# Substitutions in a nanobody against a Plantactinospora STAS domain-containing protein

The target, a STAS domain-containing protein from Plantactinospora: MVMTAGPLRVDVVERDRPSVTLRLAGDLAFDTSAQLLRAAERLLAEGYCRLRIDLAALRLCDSSGLSALIEVHHAARDAGGWMRPVGPSRPLLGLFARTGLDRVFLLDGTPVGDRATG

The starting binder, a nanobody (VHH): QVQLVESGGGLVQAGGSLRLSCAASGSISNIYATGWYRQAPGKQRELVATILSAGGTIYADSVKGRFTISRDNAKNTVYLQMNSLKPEDTAVYYCRHDGGSPYDGPAYWGQGTQVTVSS

Predicted complex (target, then binder):
Amino acid sequence: MVMTAGPLRVDVVERDRPSVTLRLAGDLAFDTSAQLLRAAERLLAEGYCRLRIDLAALRLCDSSGLSALIEVHHAARDAGGWMRPVGPSRPLLGLFARTGLDRVFLLDGTPVGDRATG
Amino acid sequence: QVQLVESGGGLVQAGGSLRLSCAASGSISNIYATGWYRQAPGKQRELVATILSAGGTIYADSVKGRFTISRDNAKNTVYLQMNSLKPEDTAVYYCRHDGGSPYDGPAYWGQGTQVTVSS
């Protein structure tokens, strides 16, 4: 059986130049990761170099999804800013920890999983 | 059962280079990430570099620009090229493979290889 990713939605939900928040919903995987990359590229070109990536509604993230987050991280740093995942599910936070990405993302901003809402 | 074997460690003077290798003892399917970690005496194990099966790489700030992680799929081997070594890089270096499911697949660790950088 071949598993295929469902759709991804990428919404800009908050703008405060140079900061912006993107909300991801659905599957961040091989067939959908380009949507995130294109959205991030456009926002960087518009002067948003501090990217919060809200992952609370993300259902699936595979190695292509992680690679896309890494690419956004690099692009934001190259622009003089940062990329910060916000609100990852507990399973996704575990995936960050297993791959070591929680340590790298923490180097550029608020620790993943520590942000309180409200 | 998969065993990871690190090699390439040793004693080197500051400014020198080493190349670490991480080879699996058998066929590993469904690896989605491989990382190099290091642990100096009295410190916590820390990430050095990760390479994802989709090709993404990430580095700790302390090694960026000096270390390069790479993969040779034909040999089922992941390398860490370490250039411009500093005494602060002295540690046991461990290889870790993450396989299977992204969220709950098995993790494999090697036993480590010592890197010692003398001033």

Numbering runs sequentially along each chain and follows no antibody scheme. Target residues are always marked as such, and all others belong to the binder.

The site is largely helical. The nanobody's CDR2 loop lies along target S63, S64, L66, S67, I70 and H74, and also reaches target T99, L101 and V104. CDR1 and CDR3 converge on target L95 and R98, with CDR3 extending to target C61, P91 and L92.

Each mutant is made from the incumbent, the best design so far, and compared with it. Every structure here is computed, and every verdict on binding is a prediction from a modelled interface rather than a measurement.

## 1. Y32I

Y32, in CDR1, rests against target L95 and T99 and hydrogen bonds to target R98. Replacing it with isoleucine is predicted to be neutral, so the starting design remains the incumbent.

I32 touches target D62, S63 and L95, and the whole pose shifts. The A54 backbone gains a hydrogen bond to target S63, while T57 loses its bond to target H74 and L52 leaves target I70. Gains and losses may roughly cancel.

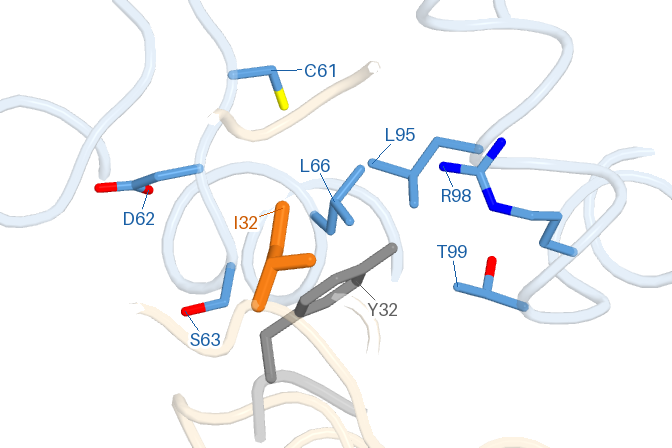
Y32I, with the old side chain gray, the new one orange and target residues blue, including S63, L95, R98 and T99. Each close-up shows one of several predicted models, with close polar atoms joined by dashes; the description keeps to bonds found in a majority of the models.

## 2. G56V/I58F

In CDR2, the G56 backbone hydrogen bonds to target S67, and I58 sits against target I70, L101 and V104. By the model, the double mutant is far less likely to bind, and it is discarded.

No reliable pose emerges. Both substitutions add bulk close to the target, so crowding is plausible, but their effects cannot be separated.

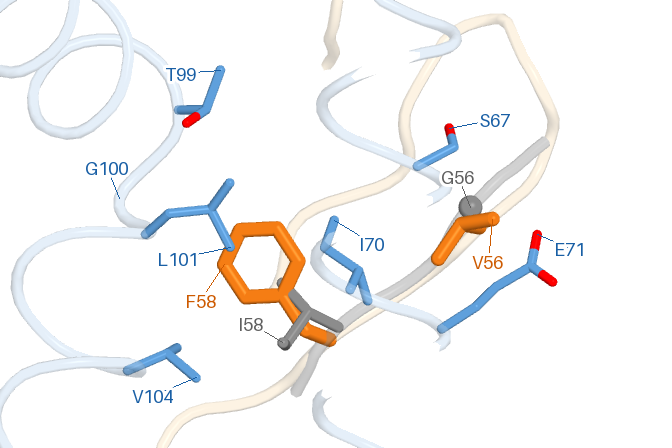
G56V/I58F with target S67, I70, L101 and V104.

## 3. L52Y

L52, also in CDR2, nestles against target L66, S67 and I70. With tyrosine here, predicted affinity decreases sharply, and leucine stays.

The model cannot place this mutant with confidence. A long, rigid ring with a polar tip may not fit a patch of helix that accommodates leucine.

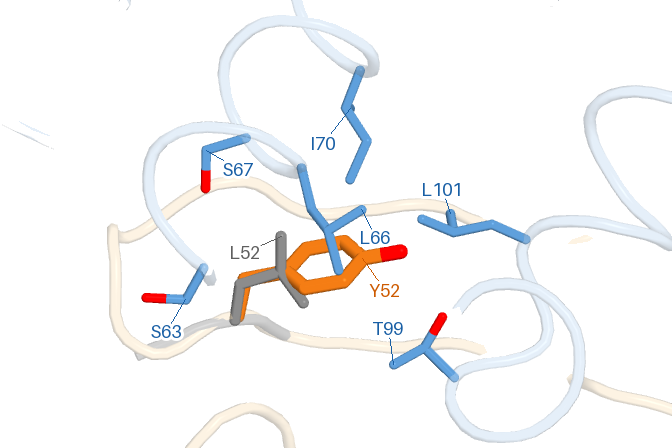
L52Y laid onto the incumbent's pose, near target L66, S67 and I70.

## 4. Y103T

Y103, in CDR3, covers target P91, L92 and L95. It hydrogen bonds to the backbone of target C61, and its own backbone bonds to target R98. Threonine is predicted to be deleterious and is not kept.

T103 retains only the contact with target P91, while Y32 picks up target S63. Threonine is probably too short to span the nonpolar patch and reach the backbone beside it.

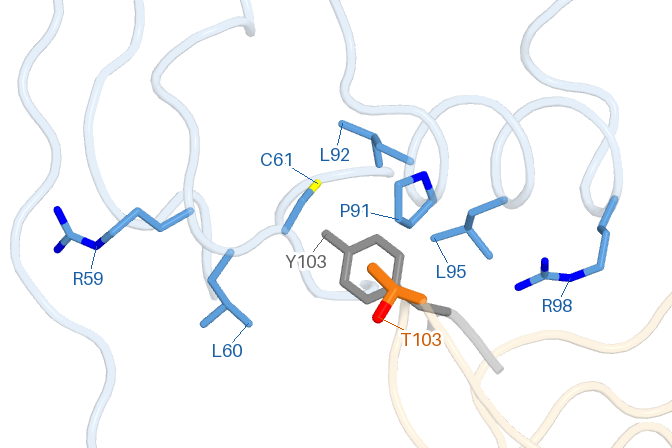
Y103T beside target C61, P91, L92 and L95.

## 5. S101M/D104R

S101 and D104, both in CDR3, only graze target R98. Changing them to methionine and arginine is predicted to be strongly deleterious, and the incumbent stands.

There is no trustworthy pose to inspect, and such light original contacts do not explain the loss. Turning a negative charge positive near the target's arginine could cause repulsion, or either substitution could reshape the loop.

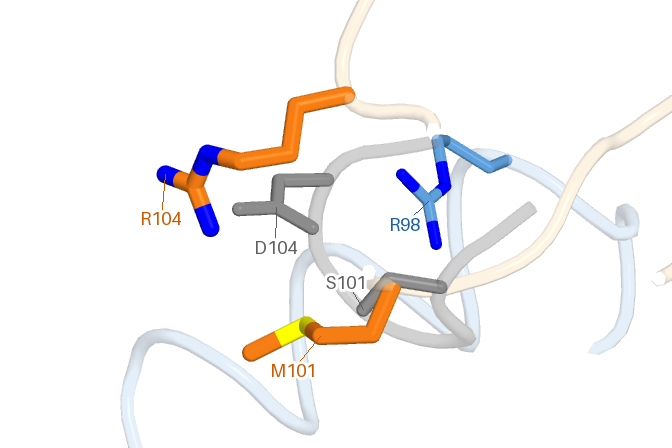
S101M/D104R overlaid on the incumbent's pose, with target R98.

## 6. L52D

Aspartate replaces the leucine that lies against target L66, S67 and I70. The model finds this mutant much less likely to bind, so it is dropped.

Its placement on the target is uncertain. Burying a carboxylate beside nonpolar side chains means stripping away its water with little compensation, which is a likely cost here.

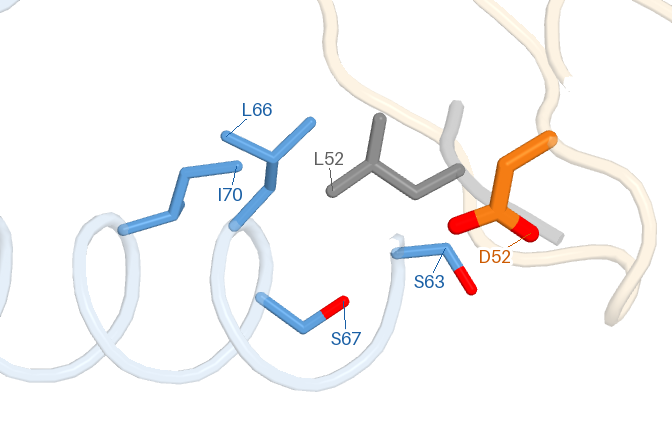
L52D with target S63, L66, S67 and I70.

## 7. L52N

The same leucine, in contact with target L66, S67 and I70, now becomes asparagine, which is similar in size, polar and uncharged. Predicted affinity decreases steeply, and L52 is retained.

Again the model settles on no convincing complex. Charge alone therefore seems not to explain the aspartate result. Taken with tyrosine, these mutants suggest that the position needs both nonpolar character and moderate size.

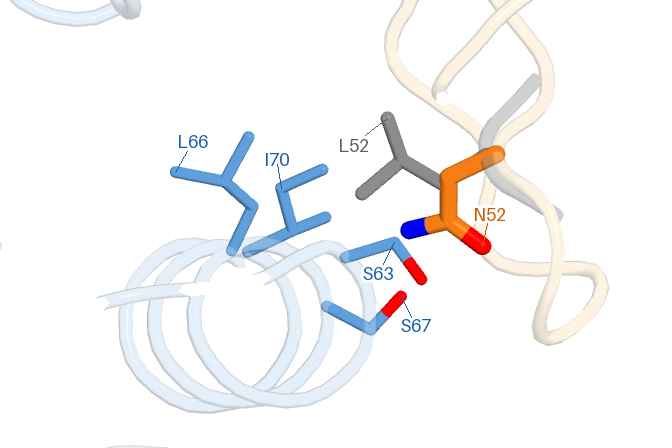
L52N superimposed on the incumbent's pose, beside target S63, L66, S67 and I70.

## 8. I58L

I58 meets the hydrophobic cluster of target I70, L101 and V104. Its isomer leucine leaves predicted affinity essentially unchanged, and the incumbent keeps its place.

L58 touches the same residues, and the A54 backbone adds a hydrogen bond to target S63. The cluster appears indifferent to where this side chain branches.

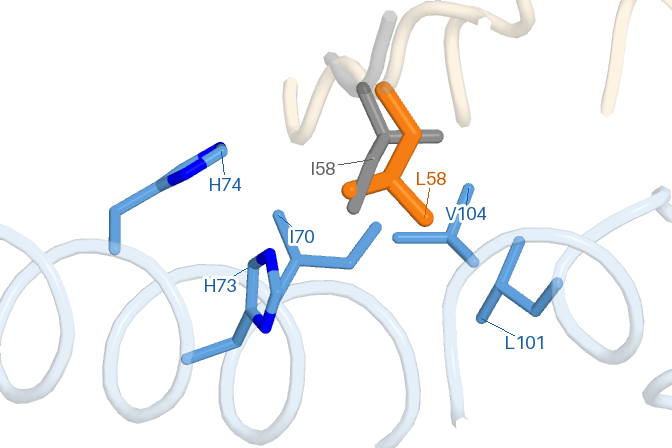
I58L among target I70, H74, L101 and V104.

## 9. Y32F/R96K

Y32 contacts target L95 and T99 and hydrogen bonds to target R98. R96, in CDR3, presses against that same arginine, putting like charges close together. The pair of substitutions is predicted to be beneficial, and this mutant becomes the incumbent.

F32 gives up the hydrogen bond but adds target S63 and L66 to its packing. K96 bonds to the backbone of target R98, and the backbones of G99 and S101 also gain bonds to that residue. Lysine is still positive, but its smaller head group, or the loss of the tyrosine hydroxyl, may let CDR3 close around the arginine. Neither substitution can be credited alone.

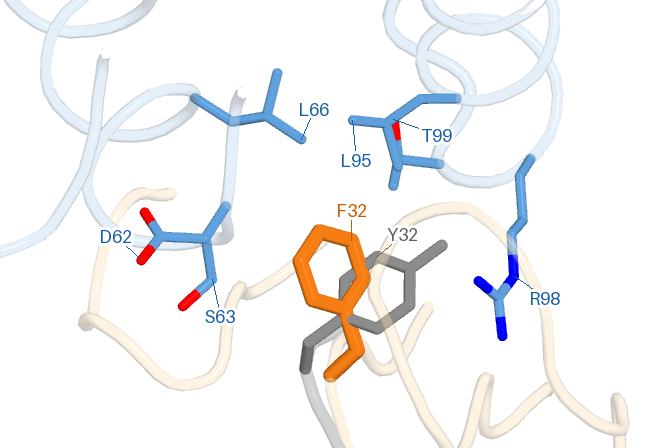
Y32F with target S63, L66, L95, R98 and T99.

## 10. T57I/G99A

Both original residues hydrogen bond through their backbones, T57 in CDR2 to target H74 and G99 in CDR3 to target R98. Predicted affinity increases, and both substitutions are carried forward.

I57 and A99 make the same bonds, so the contacts do not explain the gain. Alanine might steady CDR3 by restricting its backbone, although the benefit could equally come from isoleucine.

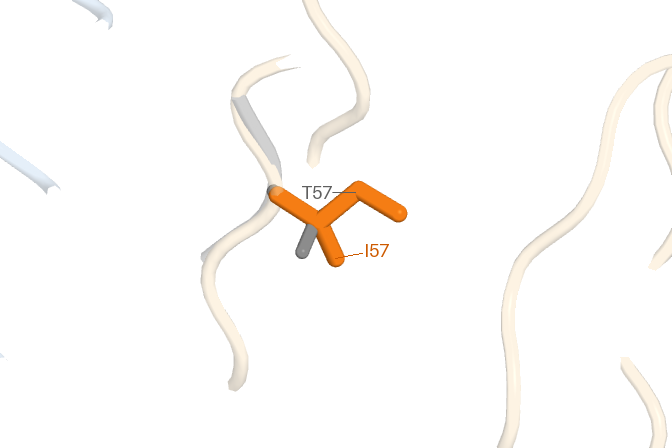
T57I, with no target residue close enough to be drawn.

## 11. G56Y/A99G

The G56 backbone bonds to target S67, and the A99 backbone to target R98. Tyrosine at 56 with glycine at 99 makes binding far less likely, by the model, and neither is adopted.

No dependable pose is found. Earlier designs dock with G99, so suspicion falls on G56Y. Both mutants that give position 56 a side chain fare badly, hinting at a need for glycine's small size or flexibility, though neither isolates that change.

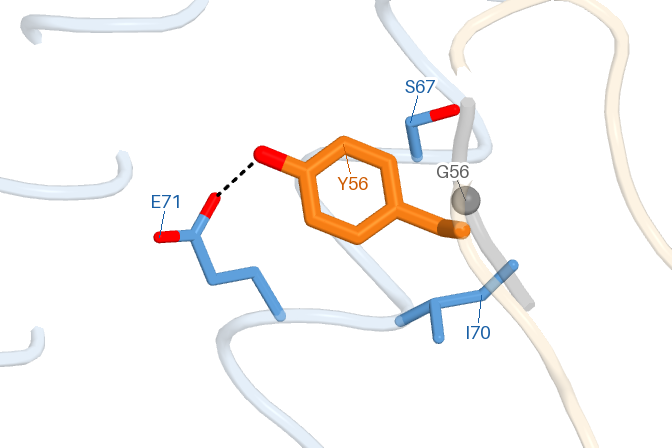
G56Y near target S67, I70 and E71.

## 12. A99Y/P102I

A99 and P102 each make a backbone hydrogen bond to target R98, and the proline also leans on target D62 and L95. This combination is predicted to be deleterious, leaving the incumbent unchanged.

Y99 now only brushes target R98, while I102 keeps its bond but loses the proline's packing. Extra bulk at 99, removal of the constraining ring at 102, or both may disturb the loop's fit.

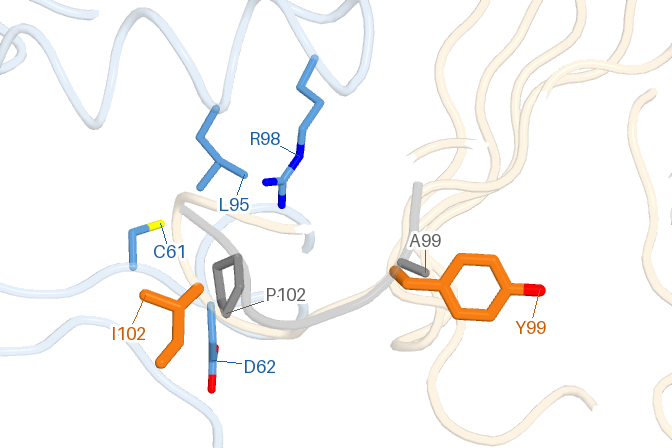
A99Y/P102I with target C61, D62, L95 and R98.

## 13. T34S

T34, in CDR1, has no persistent contact with the target, and serine differs from it by one methyl group. The mutant is more likely to bind, by the model, and takes over as the incumbent.

S34 makes no lasting contact either, but the P106 backbone gains a hydrogen bond to target R98. The effect is presumably indirect, perhaps through a change in the nanobody's own packing that lets CDR3 settle differently.

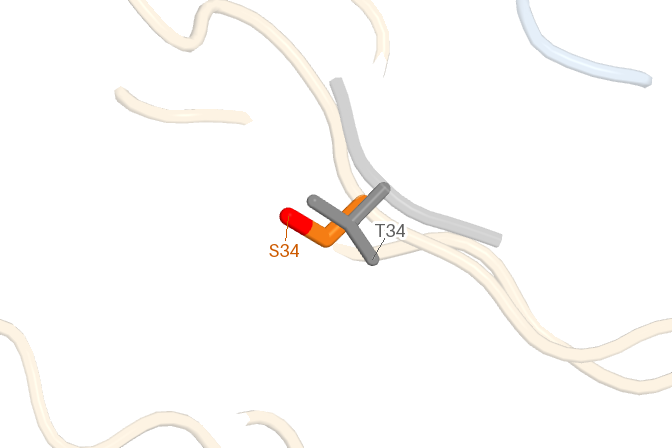
T34S, with no target residue near enough to appear.

## 14. I58A

I58 lies against target I70, L101 and V104, and alanine trims it to a methyl group. Predicted affinity increases, so A58 joins the incumbent.

A58 still touches target I70 and V104 but no longer reaches target L101. Packing against target T99 passes from T50 to L52, and the P106 bond to target R98 disappears. A smaller residue may let CDR2 seat more comfortably. That reading fits the neutral leucine and the poor phenylalanine-containing mutant, and it cautions against assuming that more hydrophobic contact always helps.

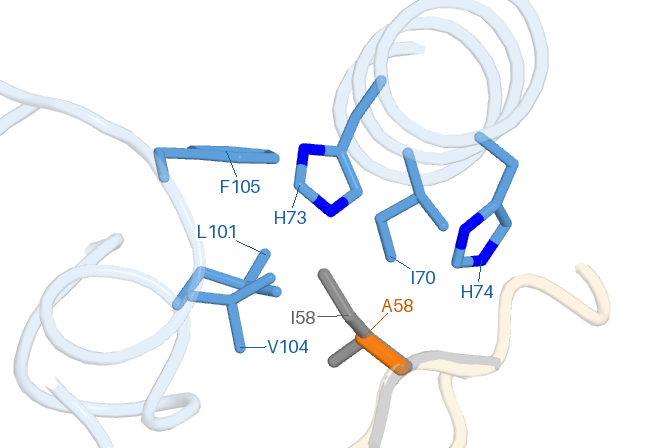
I58A facing target I70, L101, V104 and F105.

## 15. D98E/Y103F

In the incumbent, D98 of CDR3 forms a salt bridge with target R98. Y103 rests on target P91 and L95 and hydrogen bonds to the backbone of target C61. Together, these conservative substitutions are predicted to be deleterious, and they are set aside.

E98 preserves the salt bridge and F103 the packing, but the bond to target C61 is gone. The missing hydroxyl is the likelier cause, although a cost from the longer glutamate cannot be excluded.

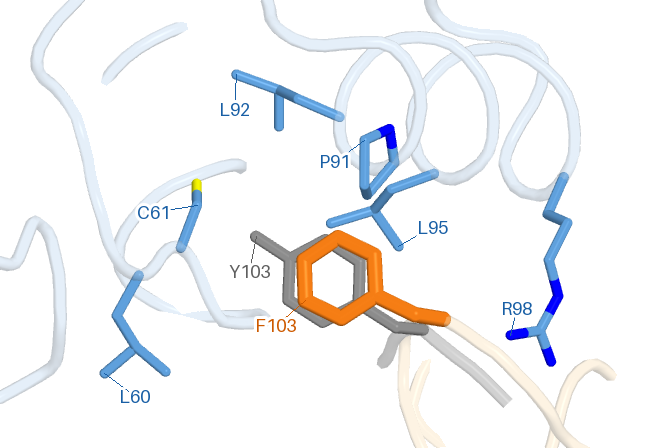
Y103F beside target C61, P91, L92 and L95.

## 16. L52N

Asparagine is tried in the current background, where L52 contacts target T99 as well as target L66, S67 and I70. The substitution is predicted to be severely deleterious, and leucine remains.

As before, the mutant has no credible pose. The intervening gains apparently cannot offset a polar amide in this largely nonpolar spot.

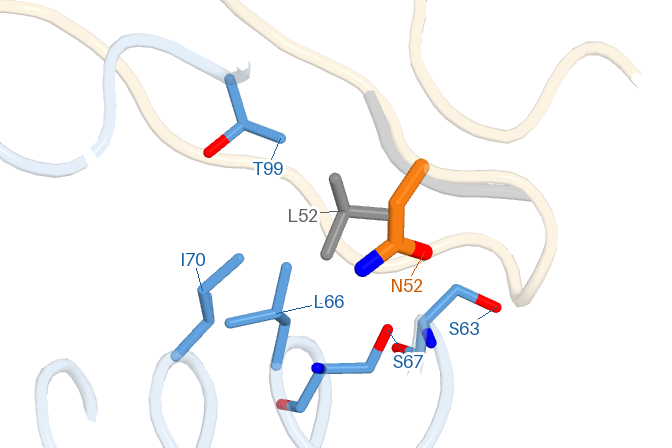
L52N placed on the incumbent's pose, with target L66, S67, I70 and T99.

## 17. I57V/Y59V

In CDR2, I57 bonds through its backbone to target H74, and Y59 only skims target V104. Valine at both positions is predicted to be neutral, and the incumbent is retained.

V57 keeps the bond, and V59 stays at the margin of the interface. This tolerance makes sense if neither side chain contributes much direct contact.

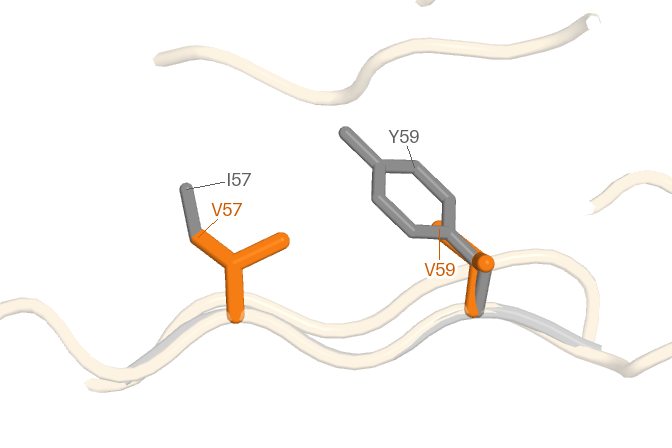
I57V/Y59V, with no target residue within drawing range.

## 18. D104G/G105N

D104 and G105, in CDR3, make only glancing contact with target R98. With glycine and asparagine in their places, the nanobody is less likely to bind, by the model, and the mutant is rejected.

G104 has no stable target contact, and N105 remains peripheral. Elsewhere, A99 loses its bond to target R98, Y103 leaves target L95, and framework L47 leaves target R103. Moving the glycine or removing the negative charge may alter the loop enough to loosen contacts beyond the substituted positions.

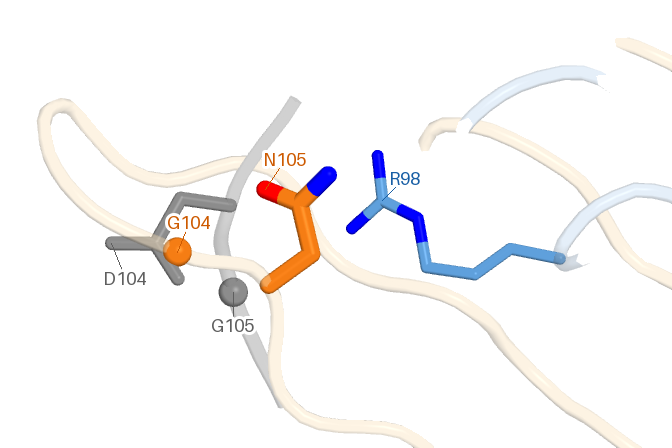
D104G/G105N with target R98.

## What this target wants from a binder

The best design overall is mutant 14, which carries Y32F/T34S/T57I/I58A/R96K/G99A. By the model, it is far more likely to bind than the starting nanobody, and its interface is predicted with confidence.

Its sequence: QVQLVESGGGLVQAGGSLRLSCAASGSISNIFASGWYRQAPGKQRELVATILSAGGIAYADSVKGRFTISRDNAKNTVYLQMNSLKPEDTAVYYCKHDAGSPYDGPAYWGQGTQVTVSS

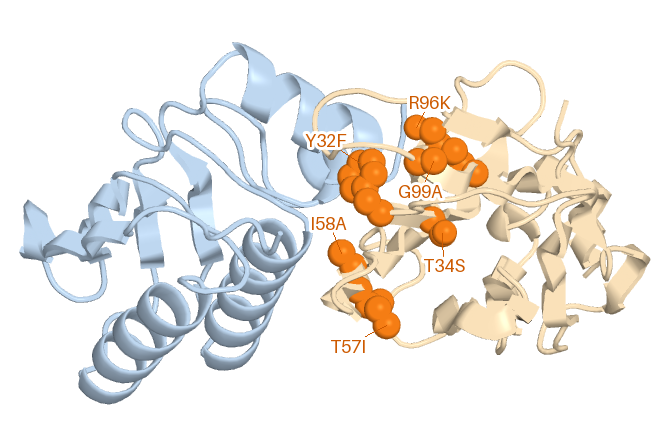
The whole final complex, with the target pale blue, the binder pale orange and side chains that differ from the start as orange spheres.

In CDR2, the predictions favor a medium-sized aliphatic residue at 52, where leucine meets target L66, S67, I70 and T99. They favor alanine at 58, against target I70 and V104, and probably glycine at 56. Hydrogen bonds surround this packing: T50 to the backbone of target T99, S53 to target S63, and the backbones of 56 and 57 to target S67 and H74, respectively.

In CDR3, they favor a loop that wraps target R98, with a salt bridge from D98, a hydrogen bond from K96 and backbone bonds from A99, S101 and P102. Tyrosine suits 103, where it covers target P91 and L95 and bonds to target C61. In CDR1, the preferred design has F32, which arrives together with K96, against target L95 and T99, and a small serine at 34. The framework adds L47 against target G100 and R103, and a salt bridge from D61 to target R77.

The predictions argue against polar, charged or bulky aromatic residues at 52 and against shortening Y103. Less certainly, because the evidence comes from paired substitutions, they discourage a side chain at 56, bulk at 58 or 99, added positive charge near target R98, removal of the Y103 hydroxyl, and replacement of P102, D104 or G105.